User: The target is a eukaryotic 14-3-3 domain-containing protein.

Target sequence: MPKSQNVFCNDCSQVETELKEICQDILDVLDKHLIPTASTGESKVFYYKMKGDYHRYLAEFATGNDRKEAAENSLVAYKAASDIAMTELPPTHPIRLGLALNFSVFYYEILNSPDRACRLAKAAFDDAIAELDTLSEESYKDSTLIMQLLRDNLTLWTSDMQHDGEGEQKEQAPEVEDQDVS

Starting minibinder: PPPPGSPAGRRLSRRRRRYLRWLRKQLKVERKVRKALDDFLEAIKTTDDGAEYKRLAFQLVDIFYELEQQ

Structure prediction before any mutation:
């Protein structure tokens, strides 16, 4: 994602406003129609993951208190999805892996917590590896693709942490309490 | 801000244009996501079969994954 804070642009602000509005509209549909009607572990995890994703997108466009609020909403939604996925889906399930991928990106990009991002991505990858022999013909291509994406991020993020002694100024991560990450 | 015709002004204009193109691409994707949700909600209004609901839900998931690849 290109850095927006260094560039003022009226047309960009108009499109950002439209993006925020459609993200909020999608979140309203999730809250009012999809989540209340979800009947399977798969659908519940998917809809809560989407809720996390769209609040994360809102956080990307926001600053100050609006960013903090969006980040908190994203974290709550991803945790709800994760709790359900860990009890109802196998670790090789593409939706569970996709959740771990996006949730780890949230820690890295929004909370500026590369340690937490790497631990989550690694745990998801390792759990899937331990059960690779349970993959179905139907899902193995999707699952292995997402596992490769998790590994790619781990490689990139580990390299960045070794070289991240430079004075690069990132937007300050919002103060969001997360006491259950180890 | 740097003058528009200067080297720094031209670099700033190129960054603004790249960012604007990226934003417009993302808006197009999200409009497609929103339409897919509408289509799904309309389809399930006439569905009383749990197997058909699951099929429509899987189709929705596939659409979202394809759109995220763009």
């Amino acid at each position: 994602m290109p850095k927006s804070q260094n560039v003022f642009c009226n047309d960009c602000s108009q499109v950002e406003t439209e993006l925020k509005e459609i993200c909020q509209d999608i979140l309203d549909v999730l809250d009012k129609h999809l989540i209340p009607t979800a009947s399977t572990g798969e659908s519940k995890v998917f809809y809560y993951k989407m809720k996390g994703d769209y609040h994360r997108y809102l956080a990307e466009f926001a600053t100050g208190n609006d960013r903090k609020e969006a980040a908190e909403n994203s974290l709550v939604a991803y945790k709800a999805a994760s709790d359900i996925a860990m009890t109802e889906l196998p670790p090789t399930h593409p939706i569970r892996l996709g959740l771990a991928l996006n949730f780890s990106v949230f820690y890295y990009e929004i909370l500026n917590s590369p340690d937490r991002a790497c631990r989550l991505a690694k745990a998801a990858f390792d759990d899937a590896i331990a059960e690779l022999d349970t993959l179905s013909e139907e899902s193995y291509k999707d699952s292995t693709l997402i596992m490769q994406l998790l590994r790619d991020n781990l490689t990139l993020w580990t390299s960045d942490m070794q070289h991240d002694g430079e004075g690069e100024q990132k937007e300050q991560a919002p103060e969001v309490e997360d006491q259950d990450v180890s | 801000p740097p003058p528009p015709g200067s080297p720094a002004g031209r670099r700033l204009s190129r960054r603004r244009r790249r960012y604007l193109r990226w934003l417009r691409k993302q808006l197009k994707v999200e409009r497609k996501v929103r339409k897919a949700l509408d289509d799904f909600l309309e389809a399930i209004k006439t569905t009383d079969d749990g197997a058909e609901y699951k099929r429509l839900a899987f189709q929705l998931v596939d659409i979202f994954y394809e759109l995220e690849q763009q």

All structures and outcomes here are computed predictions, not measurements.

In the first round, does the binder with R16→Q, Q26→R and V61→G retain less affinity than the starting design?

Reply: No, it is predicted to hold more, and it becomes the running best. Binder R26 keeps the glutamine's contact with target L19, while its longer, positive side chain reaches target Y57 and forms a salt bridge with E60. Binder Q16, like the arginine, touches target V7 and C9 and hydrogen-bonds to the F8 backbone. G61 gives up most of the valine's contact with target F46. R26 is a plausible source of the gain, but no mutation is tested alone.

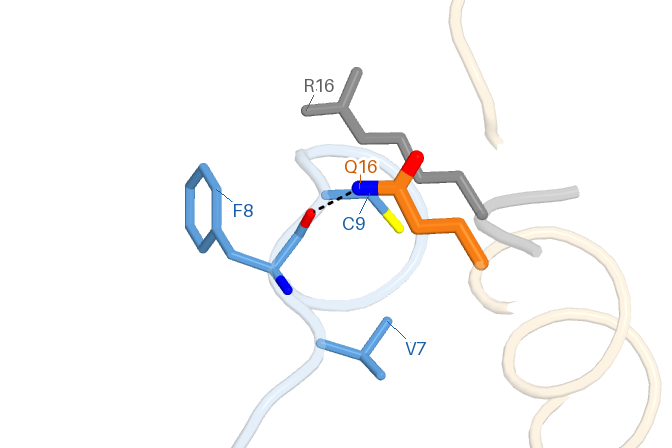
R16→Q beside target V7, F8 and C9, with the old side chain gray, the new one orange and target residues blue. Dashes in these pictures mark polar contacts in a single prediction; the text counts only contacts that most of the models share.

User: Describe the binding consequence of R26→V, F64→K and Y65→W.

Reply: None, as predicted, so the running best stays. V26 keeps target L19 but loses Y57 and E60, K64 leaves target F46 and M50, and W65 drops a faint contact with target D142. The contacts don't explain why these losses are tolerated, which cautions against crediting R26 alone earlier.

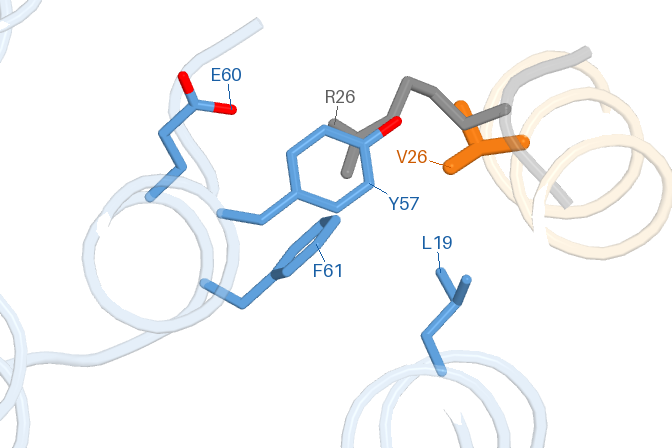
R26→V with target L19, Y57, E60 and F61.

User: Identify the impact of F40→N on binding strength.

Reply: Predicted strength is essentially unaffected, and F40 stays. Neither side chain holds a lasting target contact here, although binder I44, K54 and L60 pick up target L34, E42 and F46, respectively.

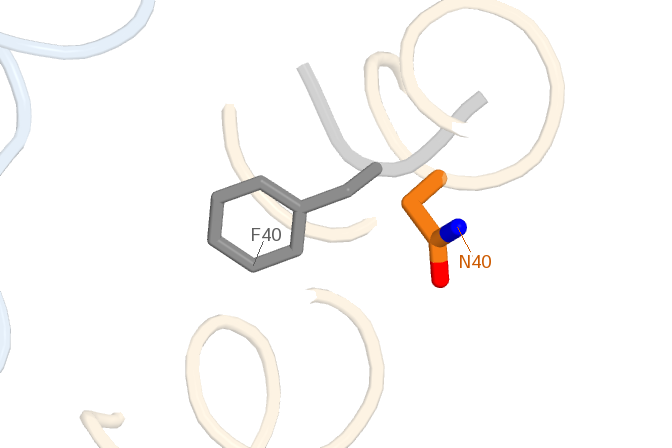
F40→N, with the old binder laid onto the new pose and no target residue close enough to draw.

User: Assess whether Q16→F, L27→N and A57→S damage binding.

Reply: They do; modelled binding suffers, and they are dropped. F16 touches target C12, but the hydrogen bond to the target's F8 backbone is gone. Polar N27 only grazes target L19, where leucine lay against V15, E18 and L19. S57 meets target T37, the binder shifts, and its R26 loses the bridge to target E60. Losing the hydrogen bond or the hydrophobic packing could explain the decline, but their effects can't be separated.

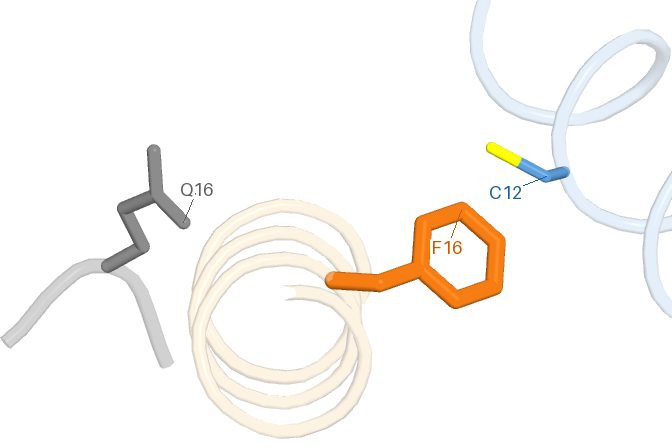
Q16→F near target C12, with the old binder laid onto the new pose.

User: Does Y65→V bring about stronger binding than the running best?

Reply: No, predicted binding roughly matches it, and Y65 stays. The tyrosine only brushes target D142 and valine makes no lasting contact, so there seems little to lose.

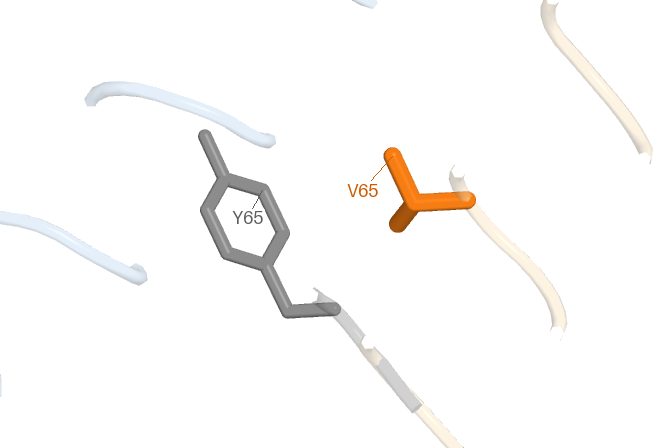
Y65→V, with the old binder laid onto the new pose and no target residue in drawing range.

User: Should E30→W go forward in affinity maturation?

Reply: Yes, it seems to boost predicted binding, and it joins the running best. Glutamate lay against target L19, I22 and Y54, hydrogen-bonding to Y54. Tryptophan gives up that bond but keeps those neighbours and adds target C23 and Y57. A broad aromatic ring probably suits this largely hydrophobic patch better than a charge does. Binder Y53 also gains contact with target H33, and binder E68 with target F46.

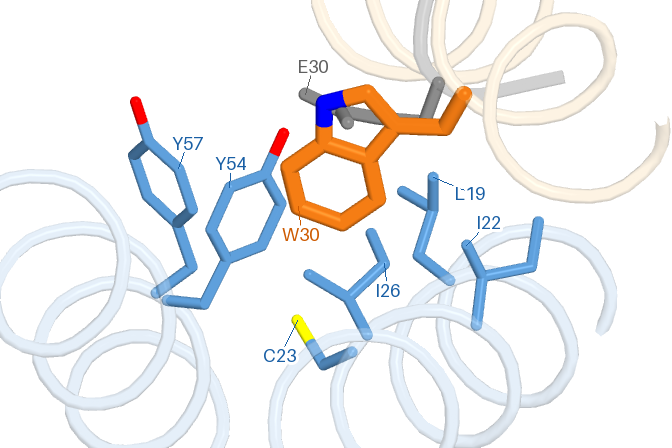
E30→W among target L19, I22, C23, I26, Y54 and Y57.

User: Does the Y53→H variant retain less affinity than the running best?

Reply: Yes, it is predicted to retain less, so Y53 stays. From the binder's second helix, tyrosine rests against target H33 and T37 and hydrogen-bonds to H33. Histidine keeps none of this, probably because it is too short.

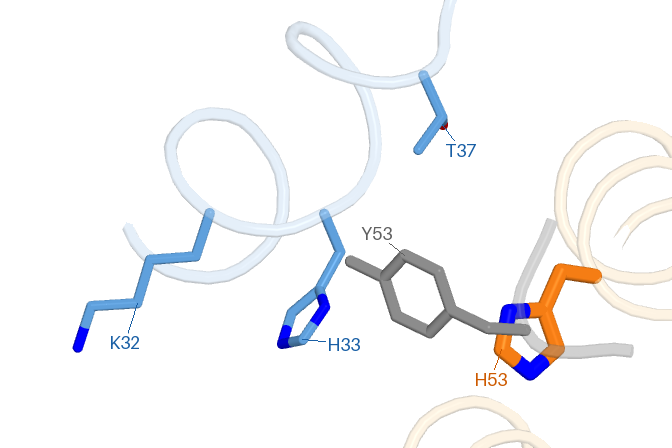
Y53→H with target K32, H33 and T37.

User: What is the binding consequence of F58→E?

Reply: Improvement, by prediction, and the mutation enters the running best. Phenylalanine on the second helix touched target T37, whereas glutamate has no stable partner, and binder L23 loses target L19. The contacts don't account for this gain.

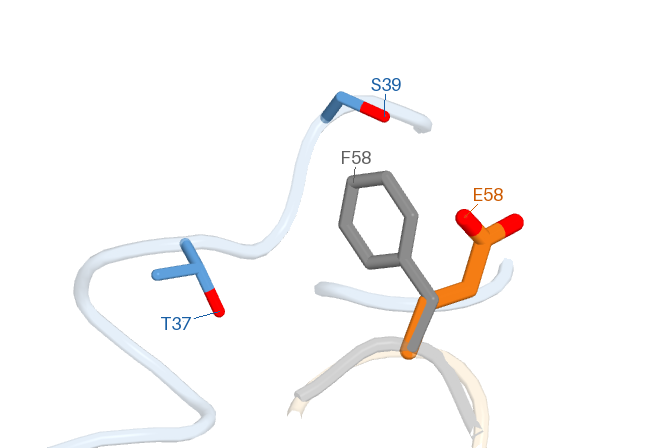
F58→E near target T37 and S39.

User: What impact do R31→F, I44→Y and Y65→L have on binding strength?

Reply: Predicted strength decreases sharply, and none is kept. F31 cannot form the arginine's salt bridge with target E18. Y44 settles against target H33, which isoleucine only skimmed, while L65 keeps target F46 but loses I95. Binder E68 also trades its hydrogen bond to target Y54 for a salt bridge with K49. The lost E18 bridge is a reasonable suspect, though this round doesn't isolate it.

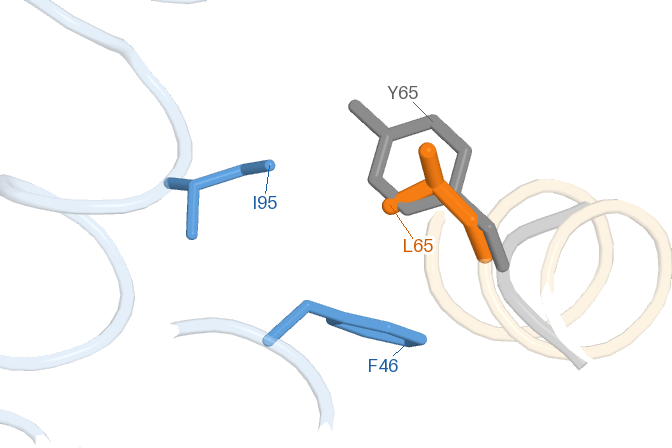
Y65→L with target F46 and I95.

User: Assess whether E68→V damages binding.

Reply: It doesn't; computed binding is stable, and the running best is unchanged. Valine keeps target F46 but loses the packing and hydrogen bond with Y54. It also removes a negative charge near target D53, so loss and relief may cancel.

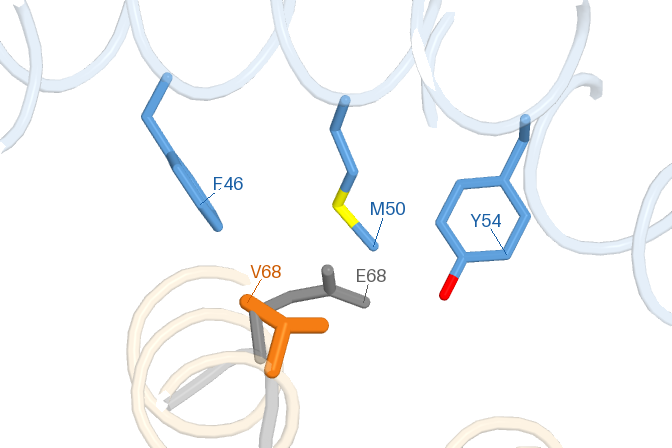
E68→V with target F46, M50 and Y54.

User: Does D48→K bring about stronger binding?

Reply: No, predicted binding is about level, and D48 stays. Neither residue engages the target from this binder loop, which probably explains why reversing the charge matters little.

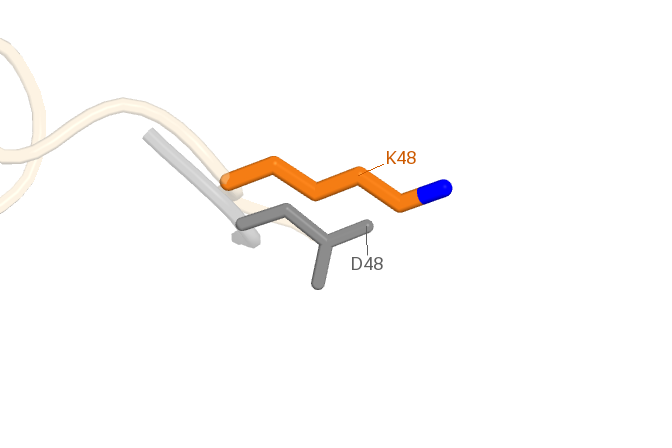
D48→K, with no target residue near enough to show.

User: Should F40→L be carried forward?

Reply: No, it seems to undermine predicted binding severely. In the running best, F40 now lies against target H33, a contact leucine fails to hold. Farther away, binder Y19, W22 and F64 lose target S4, P2 and F46, respectively. Asparagine was tolerated when F40 had no lasting contact, so the ring may matter only in the present interface. The local change alone hardly explains so large a drop.

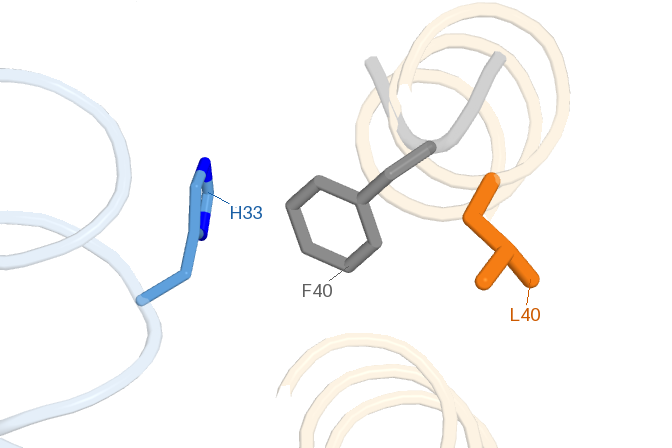
F40→L beside target H33.

User: Does the W22→R variant retain less affinity than the running best?

Reply: No, it is expected to retain about the same, and W22 stays. Arginine loses the tryptophan's contacts with target M1 and P2, while binder L23 regains target L19. The target's chain end may be too flexible for that packing to contribute much.

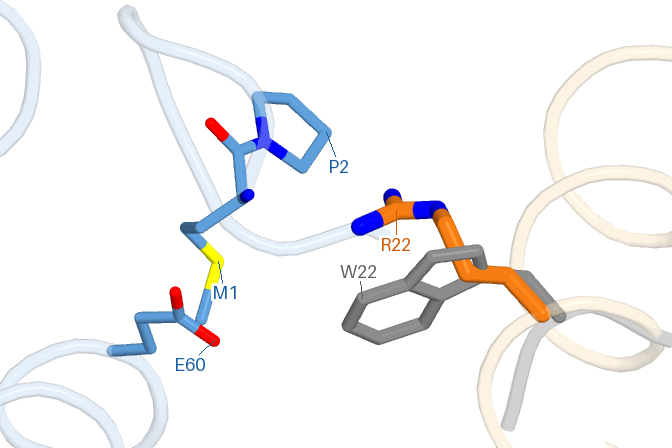
W22→R with target M1, P2 and E60.

User: Give a verdict on the binding consequence of Y19→R.

Reply: Decline, in the prediction, so Y19 stays. Tyrosine nestles among target P2, S4, V7, C12 and E16 and hydrogen-bonds to E16. Arginine merely grazes target E60. The binder shifts, with its L12 losing target C9 and its R15 and Q16 losing target V7. The ring probably anchors this end of the first helix.

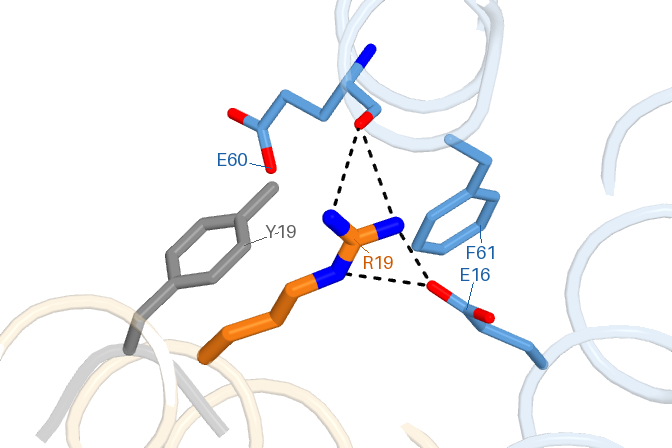
Y19→R with target E16, E60 and F61, the old binder laid onto the new pose.

User: Identify the impact of Y53→I on binding strength.

Reply: Modelled strength decreases, and the mutation is dropped. Like histidine, isoleucine loses target H33 and T37. Binder F40 gains target V29, and binder E68 swaps target Y54 for K49. Both replacements at position 53 suggest that tyrosine's reach and hydroxyl matter.

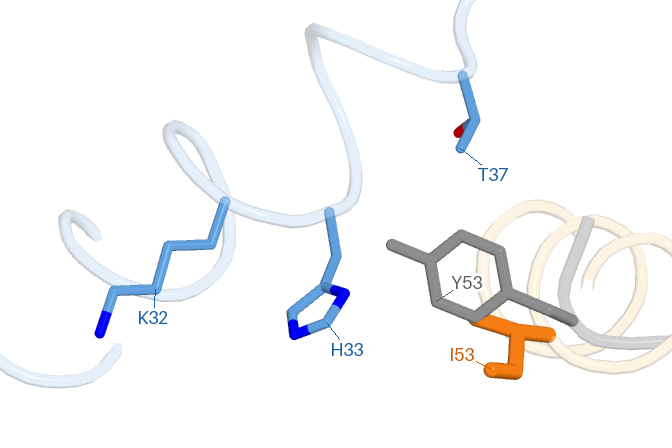
Y53→I with target K32, H33 and T37.

User: Which design is best overall?

Reply: The one carrying R16→Q, Q26→R, E30→W, F58→E and V61→G, which is predicted to bind far better than the start, with a confidently modelled interface.

Final sequence: PPPPGSPAGRRLSRRQRRYLRWLRKRLKVWRKVRKALDDFLEAIKTTDDGAEYKRLAEQLGDIFYELEQQ

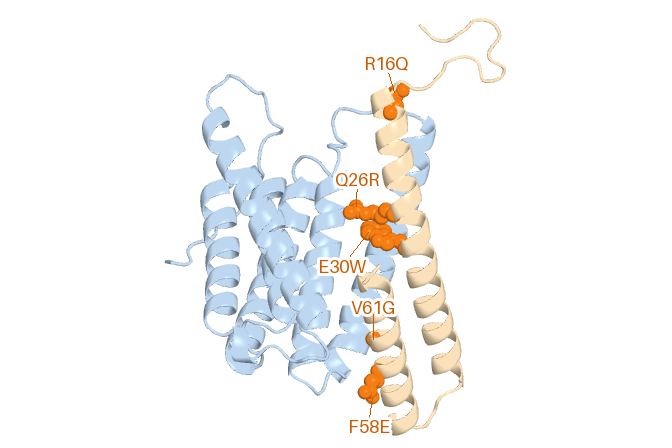
The final complex, with the target pale blue, the binder pale orange and side chains that differ from the start as orange spheres.

User: What does this target want from a binder?

Reply: The predictions favor a long helix presenting aromatic side chains: tyrosine at 19 against target C12 and E16, tryptophan at 30 in the patch around target L19, I22, Y54 and Y57, and, in the final setting, phenylalanine at 40 against target H33. From the second helix, they favor tyrosine at 53 reaching target H33 and T37.

Support is less direct for a hydrogen-bonding residue at binder position 16, leucine at 27 and arginine at 31 facing target E18, since these change only alongside other mutations. Glutamate is preferred to phenylalanine at 58 for unclear reasons, while binder positions 22, 48 and 68 tolerate the replacements tried. The predictions argue against returning glutamate to position 30, putting arginine at 19, or shrinking the aromatic side chains that touch target H33.